Reading a minibinder's interface with Immunity protein 26

The starting design is a 91-residue minibinder that lays its second strand along a loop of Immunity protein 26 from Paenibacillus, with its first helix alongside. All structures and changes in binding here are computed, and none has been checked by experiment.

Target: MPKKKIESQMGDIFSIAIDDEKFCYGQIVGMDTIVIYDIVVNEGQSIEDITSSSIMFLVHTTDAYIEDGKWHLLGNAPVSENIEFPQYKTYTLDGYVIINHNSNKLRKENKVEETSLTGKKSYTPNVVEEAVKSKFIRNEETPFTQRFLYTK

Starting design: MKEFKELFIEIKAKNKKGEKLTRTKFFEYSETEEDKIEILKFLLKFVKRFIKSIKDPKDLEGIEIIIVSNDPDLLKLFKKNLNLKIKLVKR

Folding the sequences together gives this model.
Amino acid sequence: MPKKKIESQMGDIFSIAIDDEKFCYGQIVGMDTIVIYDIVVNEGQSIEDITSSSIMFLVHTTDAYIEDGKWHLLGNAPVSENIEFPQYKTYTLDGYVIINHNSNKLRKENKVEETSLTGKKSYTPNVVEEAVKSKFIRNEETPFTQRFLYTK
Amino acid sequence: MKEFKELFIEIKAKNKKGEKLTRTKFFEYSETEEDKIEILKFLLKFVKRFIKSIKDPKDLEGIEIIIVSNDPDLLKLFKKNLNLKIKLVKR
Repeated sequence: MPKKKIESQMGDIFSIAIDDEKFCYGQIVGMDTIVIYDIVVNEGQSIEDITSSSIMFLVHTTDAYIEDGKWHLLGNAPVSENIEFPQYKTYTLDGYVIINHNSNKLRKENKVEETSLTGKKSYTPNVVEEAVKSKFIRNEETPFTQRFLYTK
Repeated sequence: MKEFKELFIEIKAKNKKGEKLTRTKFFEYSETEEDKIEILKFLLKFVKRFIKSIKDPKDLEGIEIIIVSNDPDLLKLFKKNLNLKIKLVKR
């Protein structure tokens, strides 16, 4: 199927090979938004086991590796209603506006607590792979891996 | 991979009626050639999608693309491959 299908299909489950033997798993949960589940295995996993795992990362990325097959599409599952998506702010000609994870405008900045919000940052799939390897293979807790951590 | 590079893109457009549109994107990527090519492909798609969002594109008077990056090699690649009016800023 074409690229548009992947970007428009919330819930797509995919695997990422993180070394010669081990895999981790992600799911599309929004526009250019994936989660990475806190599960690492050396053999295949059912979608039920994958989606019942805790969320380790929430990250914005492109669909390039899903489209070219480097991240293998496994199937689809409902996106959890309980995911707490961060909000961001971005600069426009009319000043700062608050956007959600899908980059939809919610409102103009109008509260003091919103002054600490940051911009939405995206990462290439290659950087996402470095983050999962750093976390799952090397067990690193650095500023790099911490920026992706899902904080509920 | 010890250091990642950053890219900020801002597209500004104005139509003949004086209406203004702005879109921005922030990326972090690795120094590999694969990632630089991916970023270039994304930029072209981003510009294309932005132009498609304009209700009457034949009324478009111009597009200004502002790119800020700490990666001079990416900026060279963009100058070589892009035919749009682009303002490049080295960080």

Binder F26 and E28 make backbone hydrogen bonds to the target's K121–T124 stretch, while the helix reaches target T62, Y65 and T124. Each variant is compared with the current lead, initially this design. Replacements are always in the binder, and the residues they contact are the target's.

1. Problem: M1 has no steady contact, strand residue T24 hydrogen-bonds to T90, and helix residue E38 to T62. What is the predicted net effect of M1H, T24A and E38Q? Solution: Essentially none, so the lead stays. H1 makes no lasting contact and A24 loses its bond, while Q38 keeps the T62 bond and meets A64 and T124. The changes may be minor or may cancel.

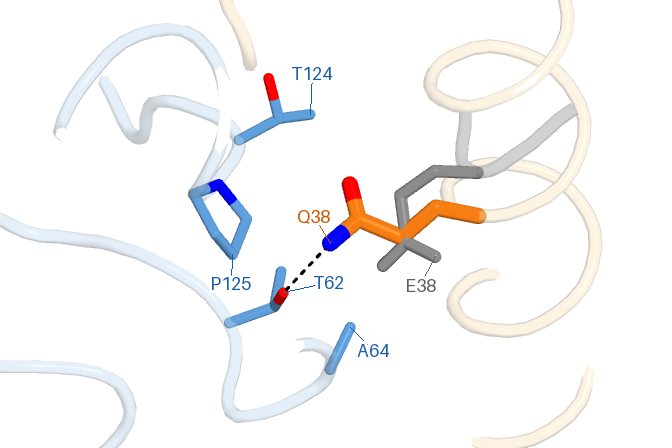
E38Q near target T62, A64, T124 and P125, with the old side chain gray, the new one orange and target residues blue. In every panel, a dashed line is a polar contact in that particular model; some don't hold up in repeat predictions, and the text doesn't count them.

2. Problem: F26 rests against K121 and pairs its backbone with S122, while E38 bonds to T62. Should the F26Y, E38K variant bind worse than the current lead? Solution: Yes, far worse in the prediction, which finds no reliable docking. The added hydroxyl may fit poorly, or the charge reversal may disturb the helix contact.

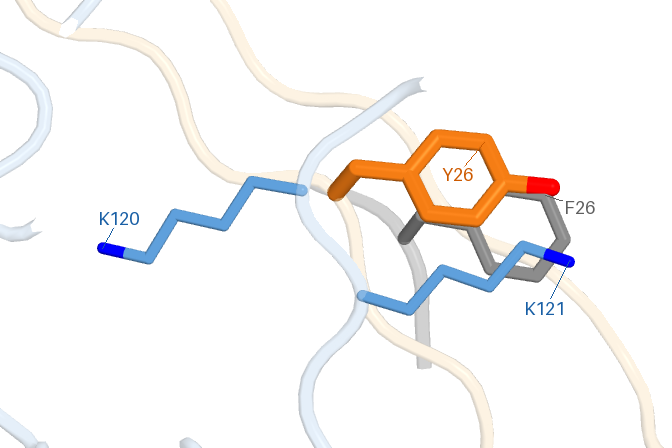
F26Y beside target K120 and K121.

3. Problem: F26W, E28L and E34W alter the ring against K121, the strand's salt bridges to K121 and R147, and the helix's contacts with Y65 and K70. Does this variant retain less predicted affinity? Solution: Yes, much less, with no trustworthy pose. Hydrophobic side chains cannot form salt bridges, which plausibly matters on this positively charged surface.

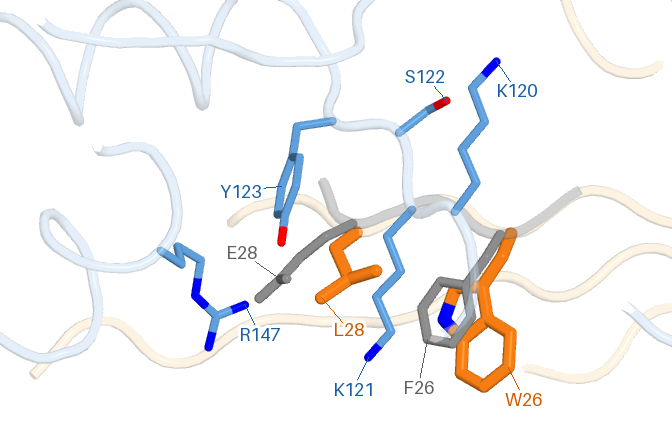
E28L and F26W with target K120, K121, S122, Y123 and R147.

4. Problem: E28 pairs with K121 and R147, its neighbour Y29 leans on T124, and E34 pairs with K70. Would you keep or drop the E28K, Y29R, E34R variant? Solution: Drop it; predicted binding suffers badly and its placement is uncertain. Positive charges arriving where acids met lysine and arginine probably turn attraction into repulsion.

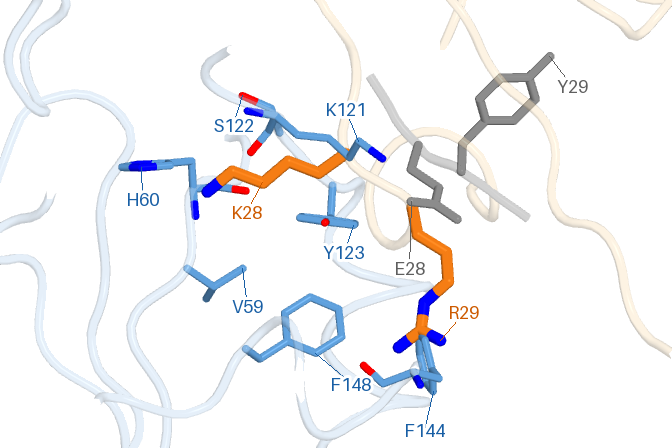
E28K and Y29R, laid onto the earlier design's pose, with target V59, H60, K121, S122, Y123, F144 and F148.

5. Problem: E28V and Y29K change the same strand positions, with their salt bridges and T124 contact, but leave E34 alone. Is the pair predicted to be favourable or unfavourable? Solution: Strongly unfavourable, and no convincing complex emerges. Valine suits a strand but carries no charge, and lysine may be a poor substitute for the ring against T124.

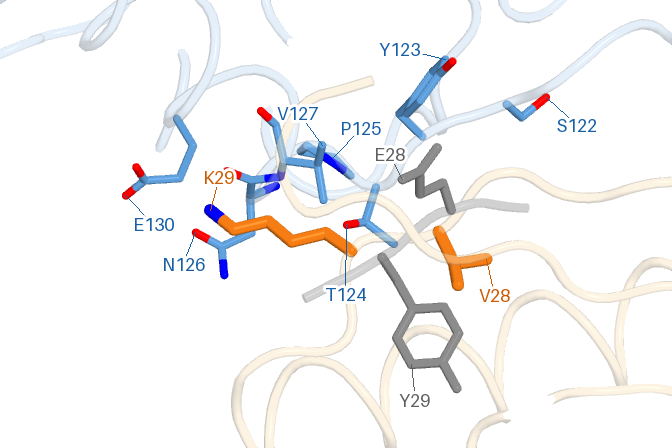
E28V and Y29K, laid onto the earlier design's pose, near target S122 to V127 and E130.

6. Problem: Terminal M1 has no lasting partner, and helix residue K45 only grazes E67. How does predicted binding shift, if at all, with M1Y and K45R? Solution: It hardly shifts, and the lead is unchanged. Y1 settles against F144 and R45 brushes T62. An aromatic contact on a presumably flexible terminus may be worth little, and arginine preserves the charge.

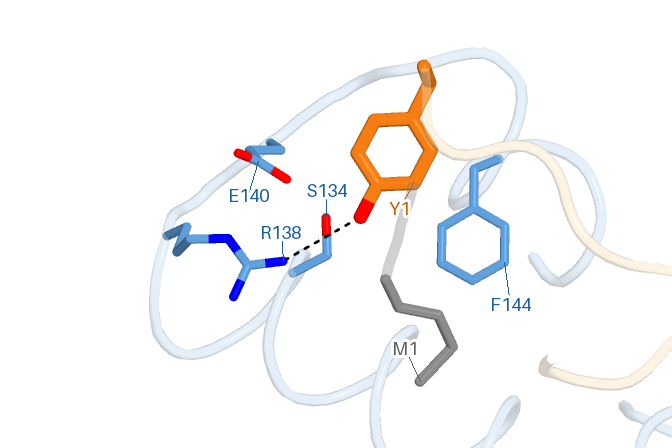
M1Y with target S134, R138, E140 and F144, the old binder laid onto the new pose.

7. Problem: F26 lies against K121, F27 against T62, S122 and Y123, and E28 bridges to K121 and R147. What net effect is expected from F26K, F27E and E28A? Solution: A large net loss, with no dependable pose. Stripping the central strand of its rings and salt bridges while putting a lysine beside K121 offers several possible causes.

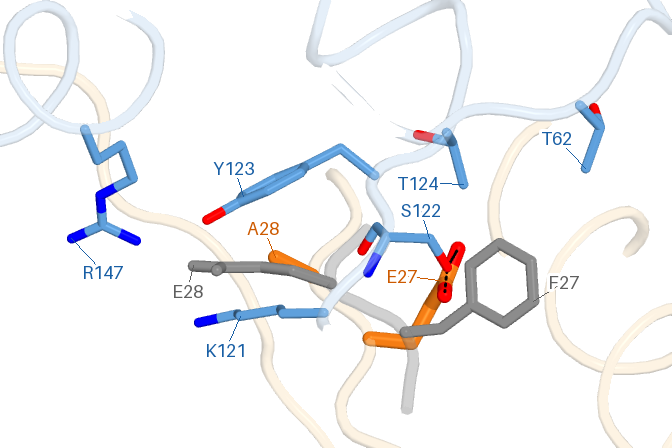
E28A and F27E with target T62, K121 to T124 and R147.

8. Problem: F26T replaces the ring against K121, and E38Q the acid bonded to T62. Should this variant bind worse than the current lead? Solution: No, it is predicted to bind better and becomes the lead. T26 keeps the K121 contact and S122 backbone bond, and Q38 moves against A64, though binder K20 leaves L93 and K25 loses its salt bridge to D32. Compact, β-branched threonine may suit the strand better than the ring, but neither replacement is tested alone.

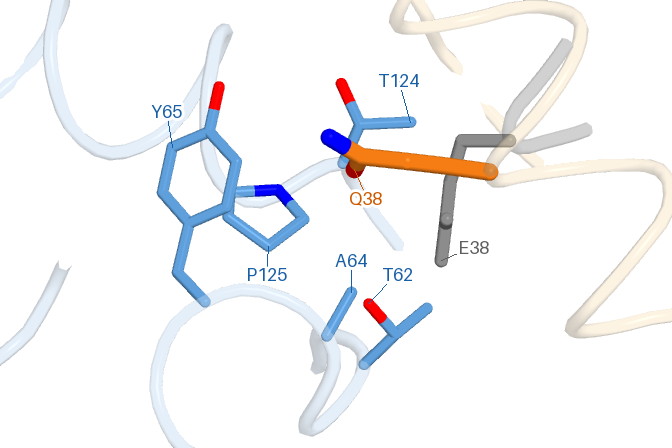
E38Q with target T62, A64, Y65, T124 and P125.

9. Problem: Loop residue F4 sits against V127, E130 and F144, and helix residue D35 hydrogen-bonds to T124. Does the F4Y, D35N variant retain less predicted affinity? Solution: Yes, far less, and it cannot be placed with confidence. Both replacements look conservative, but a hydroxyl may be unwelcome in a largely hydrophobic patch, and an amide may bond more weakly than a carboxylate.

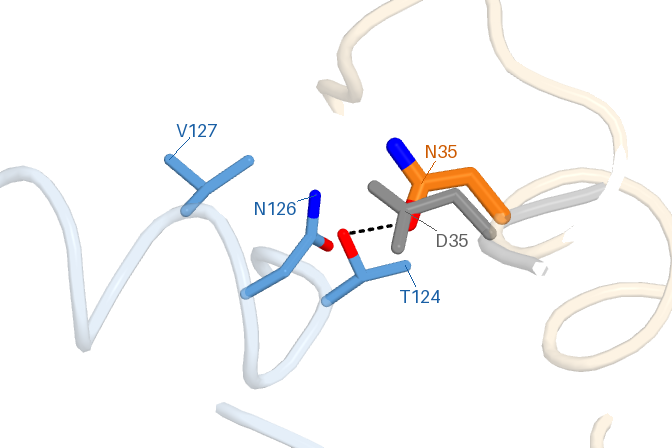
D35N near target T124, N126 and V127.

10. Problem: On the second strand, T22 skims T92 and R23 has no steady partner; nor does P72 in the second helix. Would you keep or drop the T22I, R23Y, P72D variant? Solution: Keep it; predicted binding improves, making this the new lead. I22 lies against L106 and forms a backbone bond with it, Y23 meets N104 and K105, and binder F8 now reaches Y91, T92 and L93. D72 stays clear of the target. The gain probably reflects a wider interface, with isoleucine suiting leucine and tyrosine replacing a positive charge near K105.

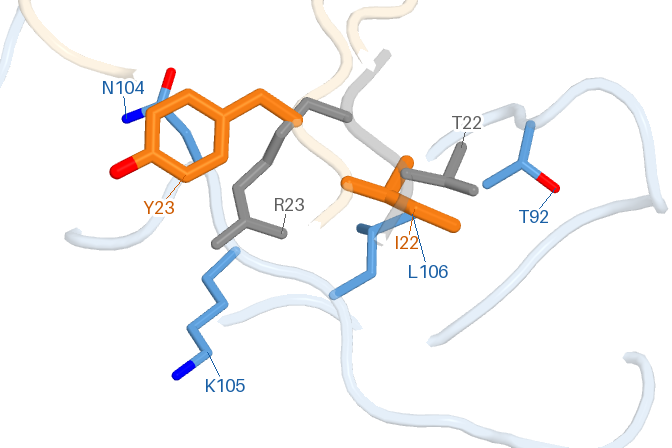
T22I and R23Y with target T92, N104, K105 and L106.

11. Problem: F8, on the first strand, covers Y91, T92 and L93; E28 holds its salt bridges; helix residue F42 touches T62. Are F8R, E28M and F42M together expected to be favourable? Solution: No, strongly unfavourable, and the pose shifts. R8 disengages, and binder E10 lets go of L93. M28 keeps the backbone bonds without the salt bridges, and M42 adds T124. Losing both aromatic packing and charge pairing is a likely cause.

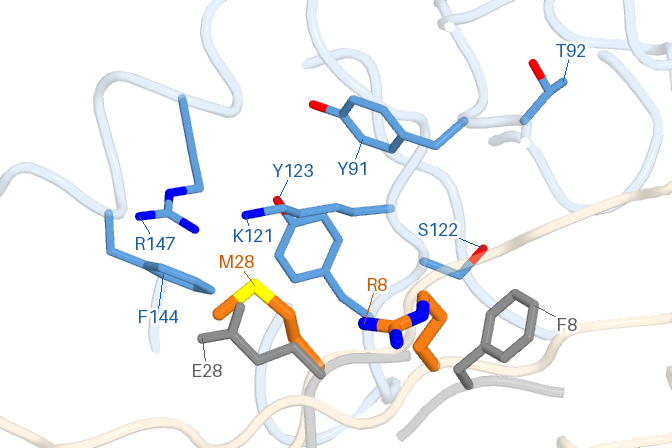
E28M and F8R with target Y91, T92, K121, S122, Y123, F144 and R147.

12. Problem: F8R and F42M again replace the rings at Y91–L93 and T62, now with E10N at a first-strand residue bonded to L93's backbone. How does predicted binding shift? Solution: Sharply downward, and the binder moves. R8 and N10 make no stable contact, and binder I22 leaves L106, although M42 reaches S122 and T124. Even with E28 intact, this end of the interface appears to matter.

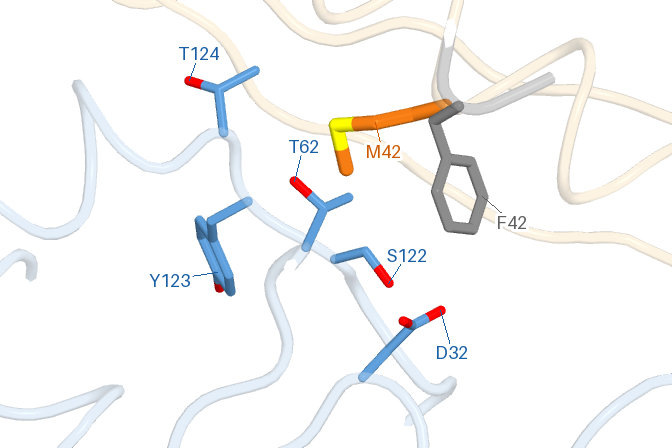
F42M with target D32, T62, S122, Y123 and T124.

13. Problem: E10 bonds to L93, strand residue K25 to D32 and S122, and D35 to T124. What is the predicted net effect of E10R, K25H and D35T? Solution: A large net loss. R10 loses L93, and binder F8 comes off its patch. H25 keeps S122 and meets K120 but lacks the salt bridge, while T35 touches T124 without bonding. These lost polar links probably outweigh a new backbone bond from binder T26 to K120.

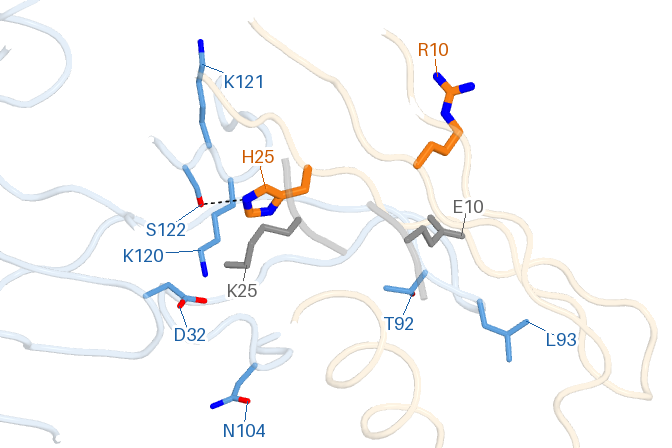
K25H and E10R with target D32, T92, L93, N104, K120, K121 and S122.

14. Problem: D35S and F42M both fall in the first helix, where the old residues meet T124 and T62. Should this variant bind worse? Solution: Yes, it is expected to be far worse. S35 bonds to T124 and N126, and M42 spreads onto S122–T124, so the local contacts do not explain the loss. Farther off, binder F8 and E10 loosen from the T92–L93 patch, perhaps because the repacked helix seats the binder differently.

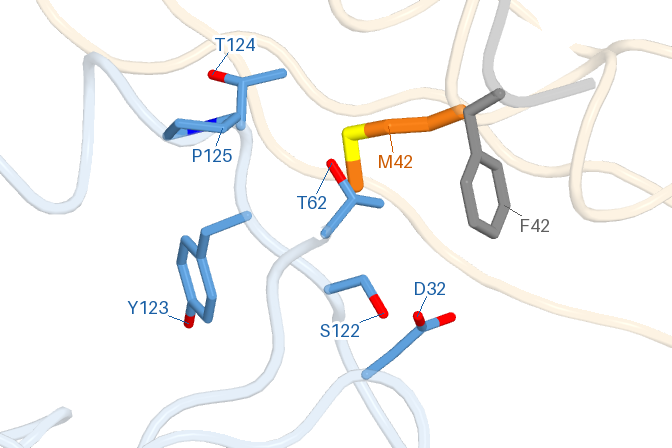
F42M near target D32, T62 and S122 to P125.

15. Problem: T24 lightly brushes T90–T92, N104 and L106, and F42 rests on T62. Does the T24A, F42M variant retain less predicted affinity? Solution: Yes, much less, in a shifted pose. A24 only skims T90, M42 adds S122 and T124, and binder F8 and E10 again slip. Suspicion falls on F42M, common to several similar losses, but T24A may matter more here than in the first variant.

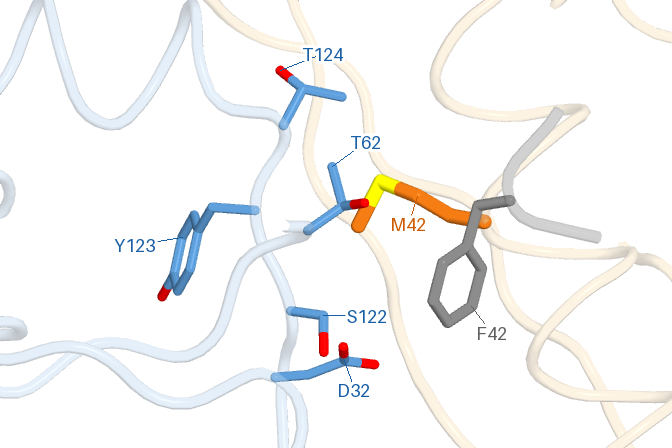
F42M alongside target D32, T62, S122, Y123 and T124.

16. Problem: First-strand E6 pairs with K121, E28 with K121 and R147, and helix residue F46 touches N104. Would you keep or drop the E6A, E28S, F46H variant? Solution: Drop it; predicted binding suffers. A6 loses contact, S28 keeps its packing and backbone bonds, and H46 bonds to D32. The missing salt bridges, along with loosening at binder F8 and E10, plausibly account for the decline.

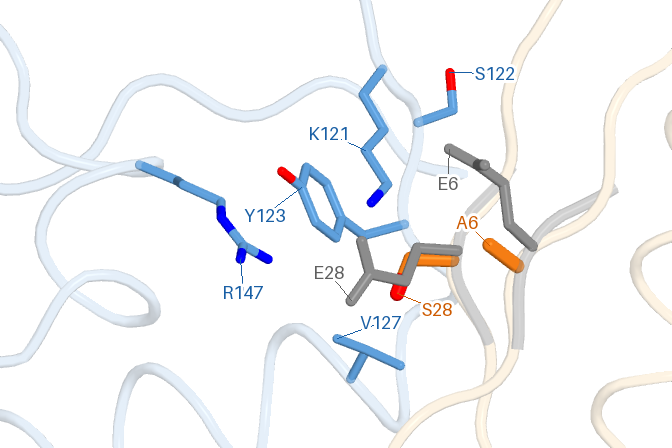
E28S and E6A with target K121, S122, Y123, V127 and R147.

17. Problem: E28M replaces the acid facing K121 and R147, and S30E a loop residue bonded to N126. Is the pair predicted to be favourable or unfavourable? Solution: Unfavourable. M28 preserves the packing and backbone bonds, and E30 still bonds to N126, but the salt bridges go and binder T26 loses its K121 contact. An acid nearby apparently cannot stand in for one at position 28.

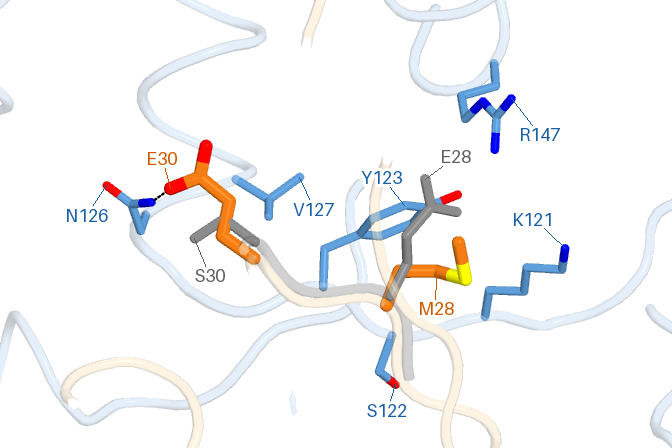
E28M and S30E with target K121, S122, Y123, N126, V127 and R147.

The best design is variant 10, which carries T22I, R23Y, F26T, E38Q and P72D and is predicted to bind far better than the start, with a confidently modelled interface.

Final design: MKEFKELFIEIKAKNKKGEKLIYTKTFEYSETEEDKIQILKFLLKFVKRFIKSIKDPKDLEGIEIIIVSNDDDLLKLFKKNLNLKIKLVKR

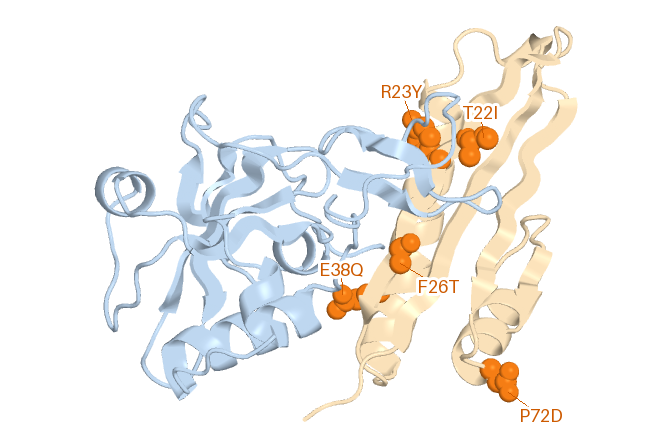
The final complex, with the target pale blue, the binder pale orange and side chains that differ from the start as orange spheres.

The predictions favor a binder strand paired with the target's K121–T124 backbone, with compact threonine at 26, an aromatic at 27 and glutamate at 28 to meet target K121 and R147. They also favor extending that strand's contacts to target N104–L106 through a branched hydrophobe at 22 and tyrosine at 23, while binder F8 and E10 hold target Y91–L93. The best models keep binder F4 against target V127 and F144, E6 paired with K121, and K25 with D32. In the binder's helix, they have D35 bonded to target T124, neutral Q38 by A64, and F42 on T62.

The predictions discourage removing the acid at 28 or 35, placing a larger ring or lysine at 26, and putting arginine at 8 or methionine at 42, though each was tried only alongside other replacements. Extra local contacts do not appear to help when the far end of the interface comes loose.